The target is a putative arylsulfate sulfotransferase-like protein from bacteria.

Target sequence: MRKHSVKIAGHQTSITLEDEFWAALQSIARTRAQTINDLVTEIDEGRGDHNLSSALRVFVLKTIQGNAQ

Starting nanobody, numbered sequentially along its chain: QVQLQESGGGLVQPGSSLRLSCAASGFGFEDYSMHWVRQAPGKGPEWVSIISSDGILTNYATSVKGRFSISRDNPSKTLYLQMNSLRPEDSAVYYCARLVIDIGGDPTNIRFPYRGQGTQVTVSS

Computed backbone of the complex, before any changes:
């Protein structure tokens, strides 16, 4: 699990994720033609009560589940 | 306050071209991916295209790929959609949008709370 620096809507912050989740986010961002910062920004705005790392893990899980069909 | 205003729609014949514009204000336009989303009568919203915040990465729905081109000008806070070879099935209200990924929601539902009033494109012979 590693700390990753991200820029969310012009604001620098950091997130801590397992390497597998970070790699999956990078792959999803490439498929969507987004930078990872842009993707994280869109997730951050819709995370509700989740902290950001939890929202990112849930997003990865739902994306993989949708792709497995 | 986020403001987006689409323009450039109209009534055109099949095979025509249109260029849509979107003026953005009230937020750091250069910090966000921007999207075009369209909605035809009686249908749910359809995602059309994305451009990354720096303007380098683009992608398109398969239905418009090769015909539509997205671009942005960050200094003027303007997003564009060049639509070529228009077809009747392209008829819709087109929205310039910032999307939100709703973690608790259905992934097939497009959420775009940050959008303008839309611009109507009608392709009819």
């Amino acid at each position: 699990m590693r700390k990753h620096s991200v820029k969310i809507a012009g604001h620098q912050t950091s997130i801590t994720l397992e390497d597998e989740f970070w790699a999956a986010l990078q792959s999803i961002a490439r498929t969507r033609a987004q930078t990872i910062n842009d993707l994280v920004t869109e997730i951050d705005e819709g995370r509700g009560d989740h902290n950001l790392s939890s929202a990112l893990r849930v997003f990865v899980l739902k994306t993989i589940q949708g792709n497995a069909q | 306050q986020v403001q987006l205003q689409e323009s450039g729609g109209g009534l055109v014949q099949p095979g025509s071209s249109l260029r849509l514009s979107c003026a953005a204000s009230g937020f750091g336009f250069e910090d966000y991916s921007m999207h075009w989303v369209r909605q035809a009568p009686g249908k749910g919203p359809e995602w059309v295209s994305i451009i990354s915040s720096d303007g380098i990465l683009t992608n398109y729905a398969t239905s418009v790929k090769g015909r539509f081109s997205i671009s942005r000008d960050n200094p003027s806070k303007t997003l564009y959609l060049q639509m070529n070879s228009l077809r009747p099935e392209d008829s819709a209200v087109y929205y310039c949008a910032r999307l939100v990924i709703d973690i608790g929601g259905d992934p097939t539902n497009i959420r775009f709370p940050y959008r303008g009033q839309g611009t109507q494109v009608t392709v009819s012979s």

All structures and binding outcomes here are computed predictions, not measurements.

Trial 1 is I50F/R98Y. In the binder, I50 of CDR2 rests against target Q34, and R98 of CDR3 forms a salt bridge with target E45. Of the two, the starting design and the variant, the better predicted binder is by far the starting design. The variant has no reliable modelled placement. Losing the charge pair or crowding target Q34 could be responsible, and the starting design remains the current lead.

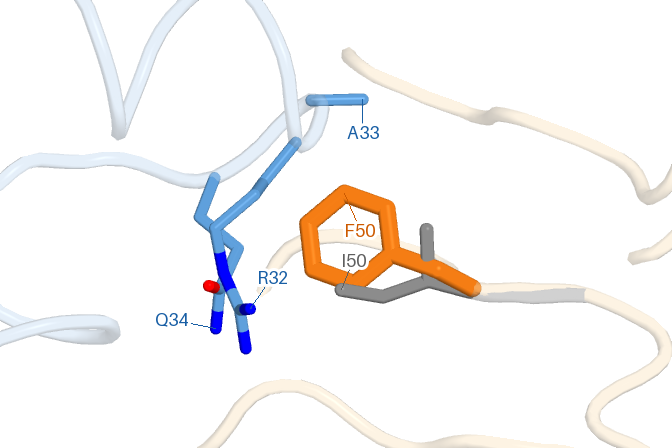
I50F overlaid on the earlier design's pose, with the old side chain gray, the new one orange, and target R32, A33 and Q34 blue. These views use one predicted model apiece and draw its polar contacts as dashes; the text goes by what most predictions agree on, which may be fewer bonds.

Trial 2 is S33N/L57F. Binder S33, in CDR1, hydrogen-bonds to target Q34 and D38, while L57, in CDR2, lies against target A33 and Q34. Here is the prediction: the variant binds much worse. N33 bonds to target Q34 and E42 but only leans on D38, and F57 touches target A33 and T35. The longer asparagine may fit a site suited to a short hydroxyl poorly, although the phenylalanine could share the blame.

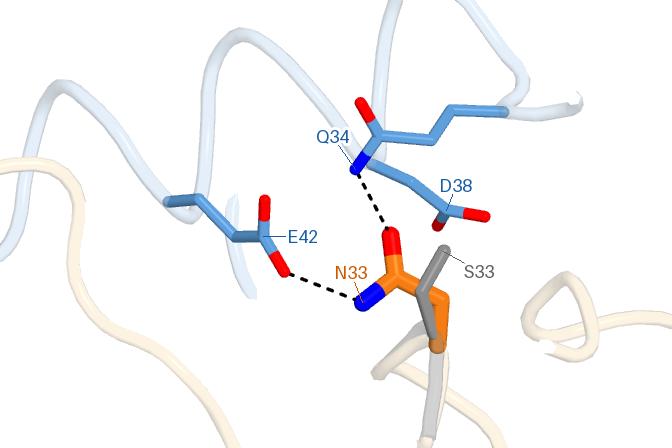
S33N beside target Q34, D38 and E42.

Trial 3 is S53R/G105Y. Binder S53, in CDR2, hydrogen-bonds to target D38 through both backbone and side chain; G105, in CDR3, grazes target K62. Given these swaps, the binder is expected to bind worse. R53 makes a salt bridge with target D38 and bonds to T41 and the N37 backbone, while Y105 reaches target R32 and F59. However, binder I103 loses target F59, and binder Y114 loses its bond to target E45. These losses may outweigh the attractive new contacts.

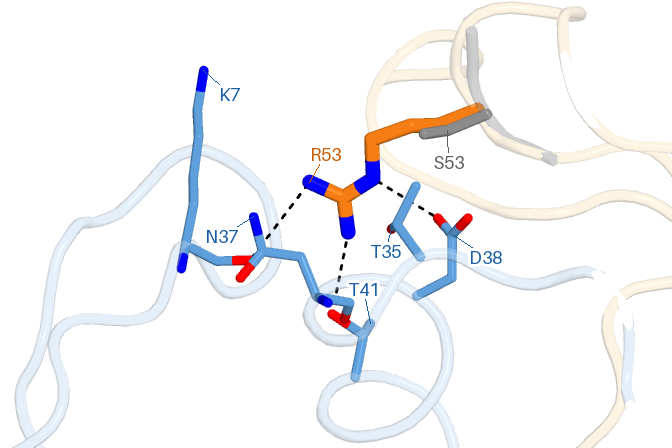
S53R with target N37, D38 and T41.

Trial 4 is S33T/I103F. Binder S33 bonds to target Q34 and D38, and I103, in CDR3, nestles among target I43, R47, A55, V58 and F59. Computed for this pair: essentially unaltered binding. T33 preserves the serine's hydrogen bonds, as another small hydroxyl residue might. F103 trades target I43 and F59 for H50, which may be a roughly even exchange. Neither swap is kept.

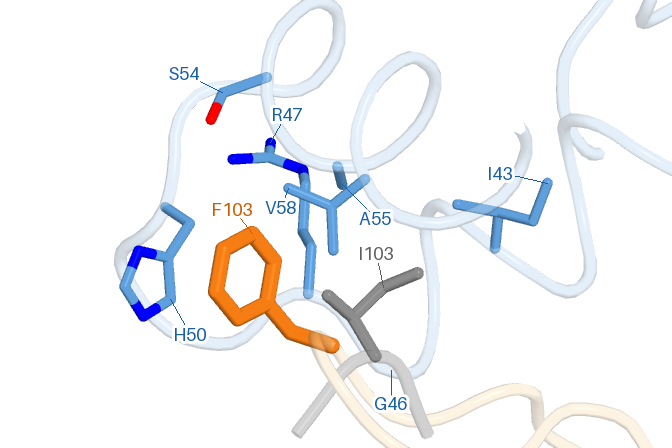
I103F among target I43, R47, H50, A55 and V58.

Trial 5 is L57Q/G104F. Binder L57 lies on target loop residues A33 and Q34, and G104, in CDR3, only brushes target K62. The variant's predicted grip is tighter than before. Q57 stays against target A33 and adds a hydrogen bond to the Q34 backbone. F104 covers target H50, A55 and V58, supplying a ring where glycine had no side chain. Either the new bond or the burial of nonpolar surface could explain the gain. This variant becomes the current lead.

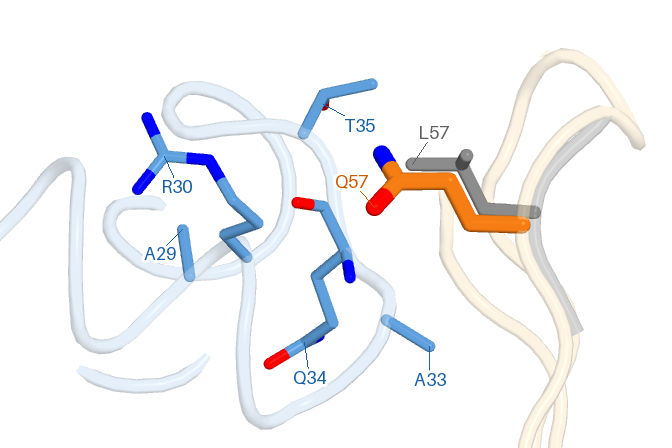
L57Q near target A33, Q34 and T35.

Trial 6 is S53Y/V100H. Binder S53 bonds to target D38, and V100, in CDR3, sits against target E45. Following these swaps, the modelled complex is far less stable. No dependable binding arrangement emerges, so the new contacts are unknown. Both positions face helical parts of the target, where there may be too little room for a ring.

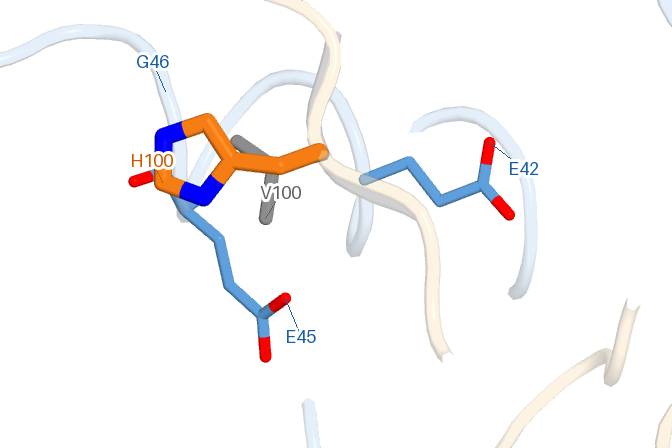
V100H with target E42, E45 and G46.

Trial 7 is R98N/Y114L. Both CDR3 residues engage target E45, R98 by a salt bridge and Y114 by a hydrogen bond and packing. Between the current lead and this variant, the prediction strongly favors the current lead. Neither N98 nor L114 keeps a consistent contact. Binder Y32 picks up a bond to target E45, but a neutral hydroxyl apparently cannot replace what the glutamate has lost.

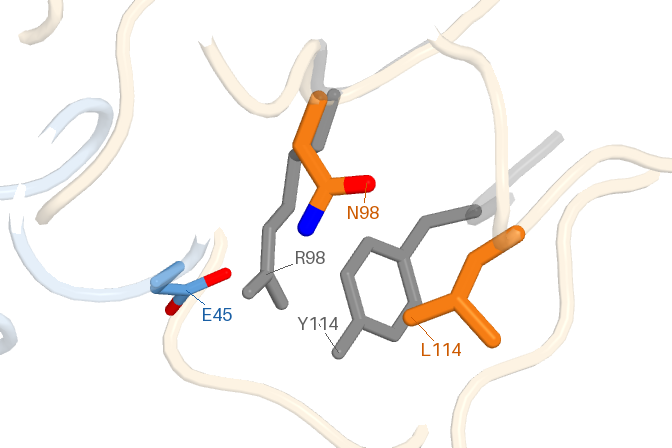
R98N/Y114L around target E45.

Trial 8 is S52I/T58E, both in CDR2. Binder S52 lightly contacts target A33, Q34, T35 and D38, and T58 skims target A33. The forecast here is much worse binding. I52 presses on target Q34, while E58 stays marginal. Binder S33 no longer packs against target Q34, and binder Q57 loses its bond to that residue's backbone. The bulkier isoleucine may be displacing its neighbors, though the added negative charge could also matter.

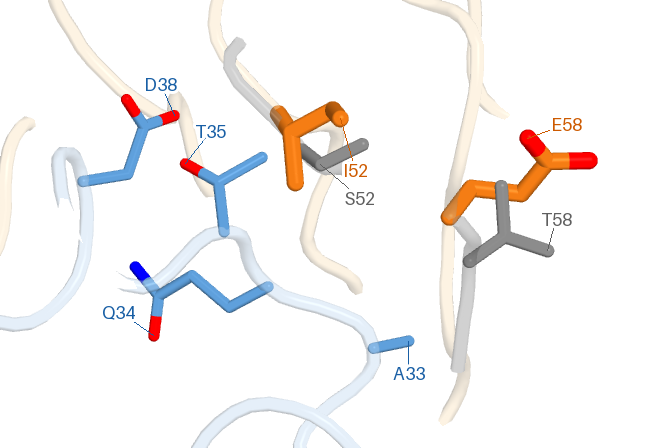
S52I/T58E beside target A33, Q34, T35 and D38.

Trial 9 is S33Y/N59W. Binder S33 fits against target Q34 and D38 and bonds to both; N59, in CDR2, just reaches target T31 and A33. With these swaps, the binder is expected to bind far worse. The variant cannot be placed on the target with confidence. A plausible reason is that tyrosine overfills the space serine occupies, but the tryptophan is not tested separately.

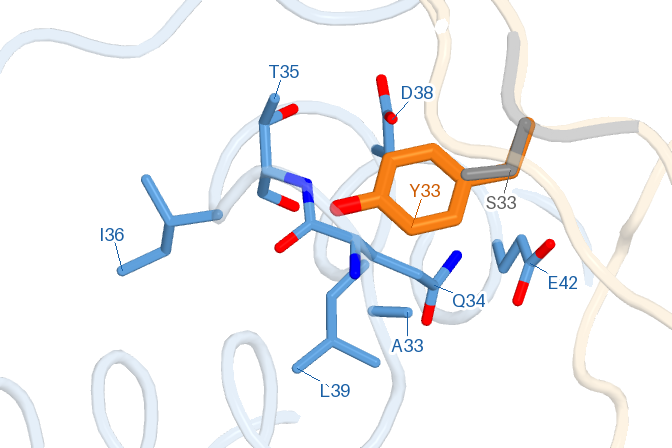
S33Y overlaid on the earlier design's pose, near target Q34, D38, L39 and E42.

Trial 10 is I51L/S53T, in CDR2. Binder I51 has only a glancing contact with target A33, whereas S53 holds target D38 by backbone and side chain. Computed for this pair: much weaker binding. L51 makes no lasting contact. T53 keeps the side-chain bond but loses the backbone one, and binder S33 loses its packing and its bond to target Q34. Even conservative swaps alter branching, which may be enough to shift this closely fitted region.

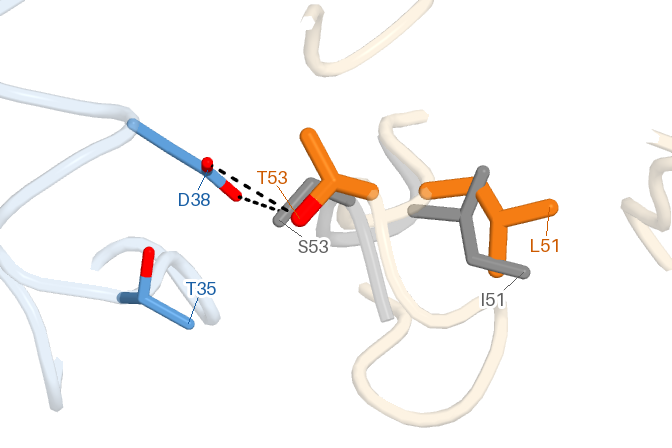
I51L/S53T with target T35 and D38.

Trial 11 is Y32G/D54N. Binder Y32, in CDR1, rests on target A9 and T41, while D54, in CDR2, grazes target T35. The variant's modelled grip is far looser than before. G32 merely brushes target D38, N54 remains peripheral, and binder S33 loses its packing against target Q34 and D38. Removing the ring probably costs contact surface and may loosen CDR1, though an effect of D54N cannot be excluded.

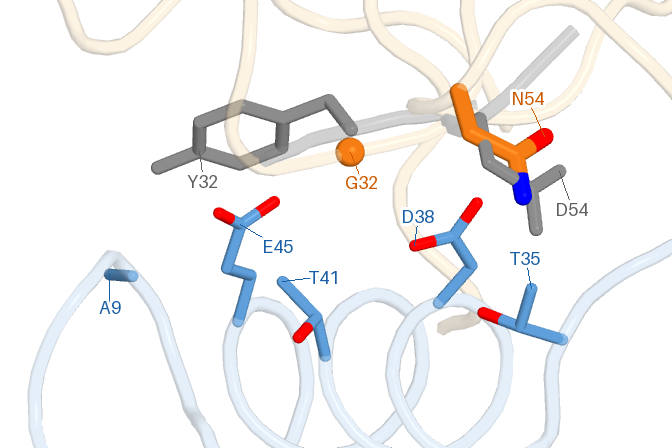
Y32G/D54N with target A9, T35, D38 and T41.

Trial 12 is S52D/I101M. Binder S52 sits at the edge of target A33, Q34, T35 and D38. Binder I101, in CDR3, lies against target E42, I43 and F59, and bonds backbone to backbone with E42. After these swaps, the complex is predicted to be less stable. M101 retains those contacts and adds target R32, while D52 touches as lightly as serine did. The contacts do not explain the decline; repulsion from target D38 and methionine's flexibility are both possibilities.

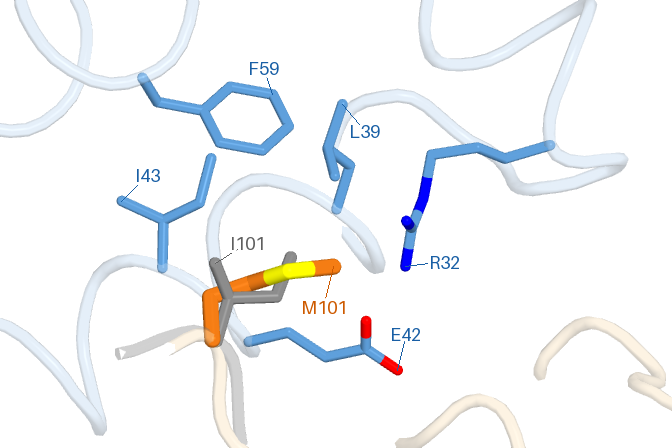
I101M among target R32, L39, E42, I43 and F59.

Trial 13 is L99A/T108S, in CDR3. Binder L99 scarcely meets target E42, and T108 has no persistent partner on the target. Of the current lead and the variant, the better predicted binder is the variant. Neither new residue gains a contact, and binder H35 even loses its bond to target E42, so the contacts leave the gain unexplained. Perhaps smaller side chains let the loop settle more comfortably. Both swaps join the current lead.

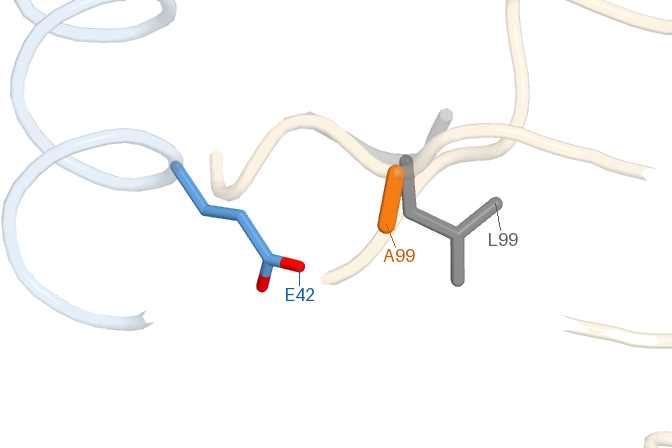
L99A beside target E42.

Trial 14 is F104M/N109W, also in CDR3. In this comparison binder F104 rests on target H50, and N109 skims target K62. The prediction this time is that the variant binds about the same. M104 only grazes target H50 and K62, while W109 settles against target F59 and K62. Packing gained at one position may offset packing lost at the other. The current lead is unchanged.

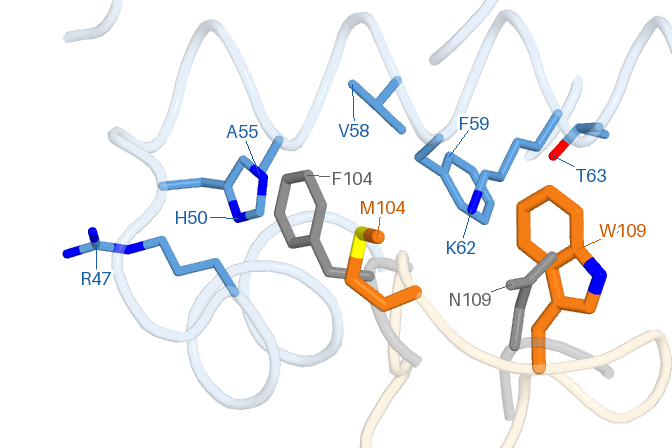
F104M/N109W with target H50, V58, F59 and K62.

Trial 15 is I103P/P107R. Binder I103 here contacts target A55, V58 and F59, and its backbone bonds to target K62; P107, further along CDR3, has no regular contact. Given these swaps, the binder is expected to bind better. P103 sits on target I43, A55 and F59 and keeps the K62 bond, and the backbone of binder G105 now bonds to that lysine too. Proline may hold the loop in a favorable shape. R107 finds no steady partner, yet could contribute through charge or loop geometry. This variant becomes the current lead.

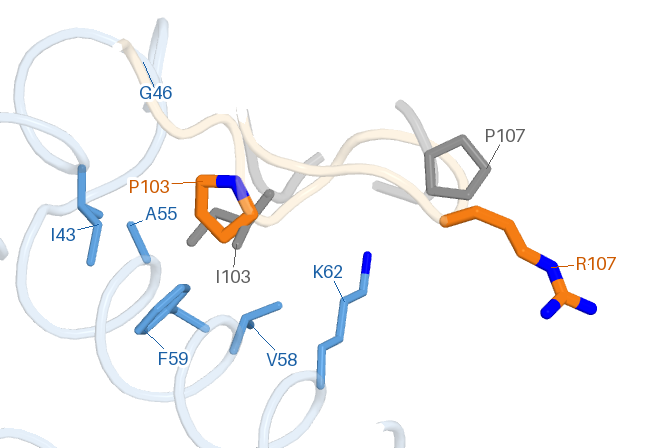
I103P/P107R with target I43, A55, V58, F59 and K62.

Trial 16 is D31N/N109R. Binder D31, in CDR1, leans on target A9, and N109 lightly touches target F59. Computed for this pair: little change in binding. N31 contacts target A9 and G10, R109 has no consistent contact, and binder I110 now meets target R32. Neither original residue makes a salt bridge or hydrogen bond to the target, which may explain the tolerance. The swaps are not retained.

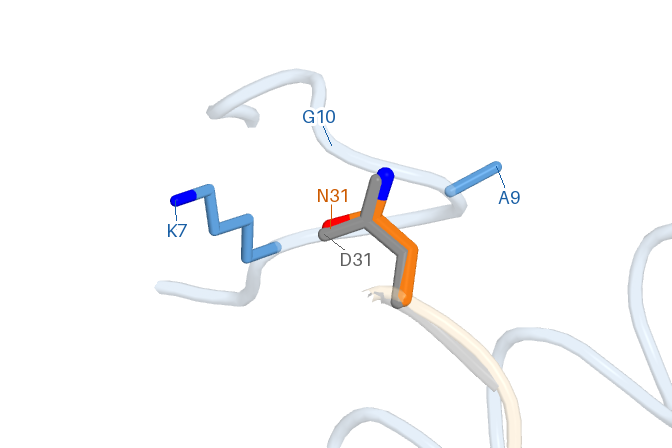
D31N near target K7, A9 and G10.

Trial 17 is S33N/F104M. Binder S33 bonds to target Q34 and D38, and F104 covers target H50, A55 and V58. The variant's predicted grip is looser than before. As in trial 2, N33 exchanges the bond to target D38 for one to E42. M104 covers the same patch as the ring and gains a backbone bond to target K62, while binder P103 loses its own. The recurring loss at target D38 casts suspicion on asparagine, although it is never tested alone.

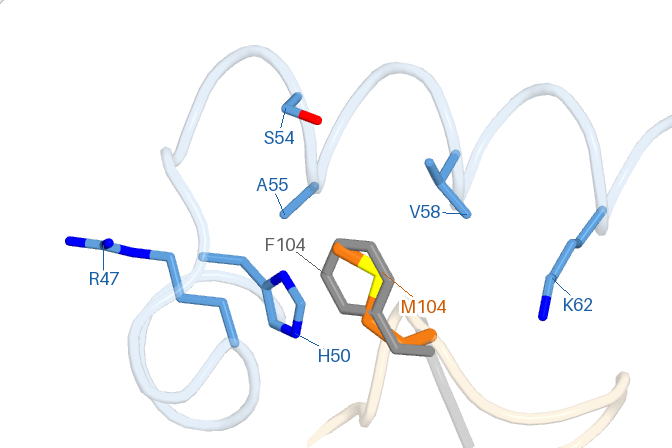
F104M among target H50, A55, V58 and K62.

The best design overall comes from trial 15. It carries L57Q/L99A/I103P/G104F/P107R/T108S and is predicted to bind far better than the starting nanobody, with a confidently modelled interface.

Final sequence: QVQLQESGGGLVQPGSSLRLSCAASGFGFEDYSMHWVRQAPGKGPEWVSIISSDGIQTNYATSVKGRFSISRDNPSKTLYLQMNSLRPEDSAVYYCARAVIDPFGDRSNIRFPYRGQGTQVTVSS

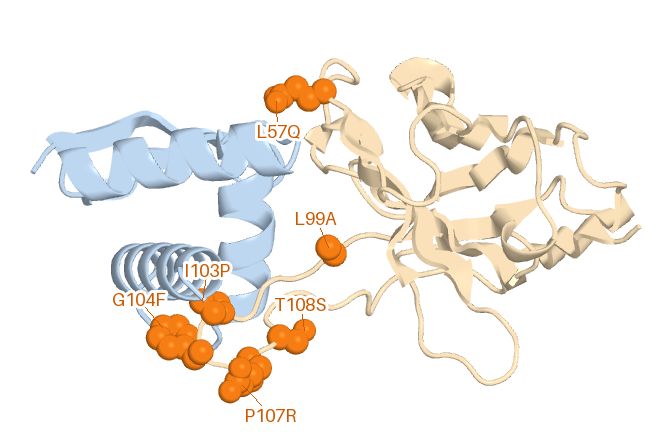
The final complex, with the target pale blue, the binder pale orange, and side chains that differ from the start as orange spheres.

What does this target want? Because every swap comes paired with another, preferences at single positions are inferences. Around target Q34 and D38, the predictions favor small, precisely placed polar groups: serine at binder positions 33, 52 and 53, with threonine apparently tolerated at 33. Nearby, they favor designs with binder Q57 reaching the target loop's backbone and the ring of binder Y32 resting on target T41. Target E45 appears best served by the positive charge of binder R98 and the hydroxyl of Y114, with a compact V100 alongside.

On the largely nonpolar patch formed by target I43, H50, A55, V58 and F59, the predictions favor hydrophobic CDR3 residues, best represented by I101, P103 and F104, with the loop's backbone bonding to target E42 and K62. Binder A99, R107 and S108 accompany gains without any clear contact role. The changes to avoid, by these predictions, are adding bulk around target Q34 and D38, removing the ring at binder position 32, and stripping target E45 of its partners. New contacts appear most useful when they leave this polar network intact.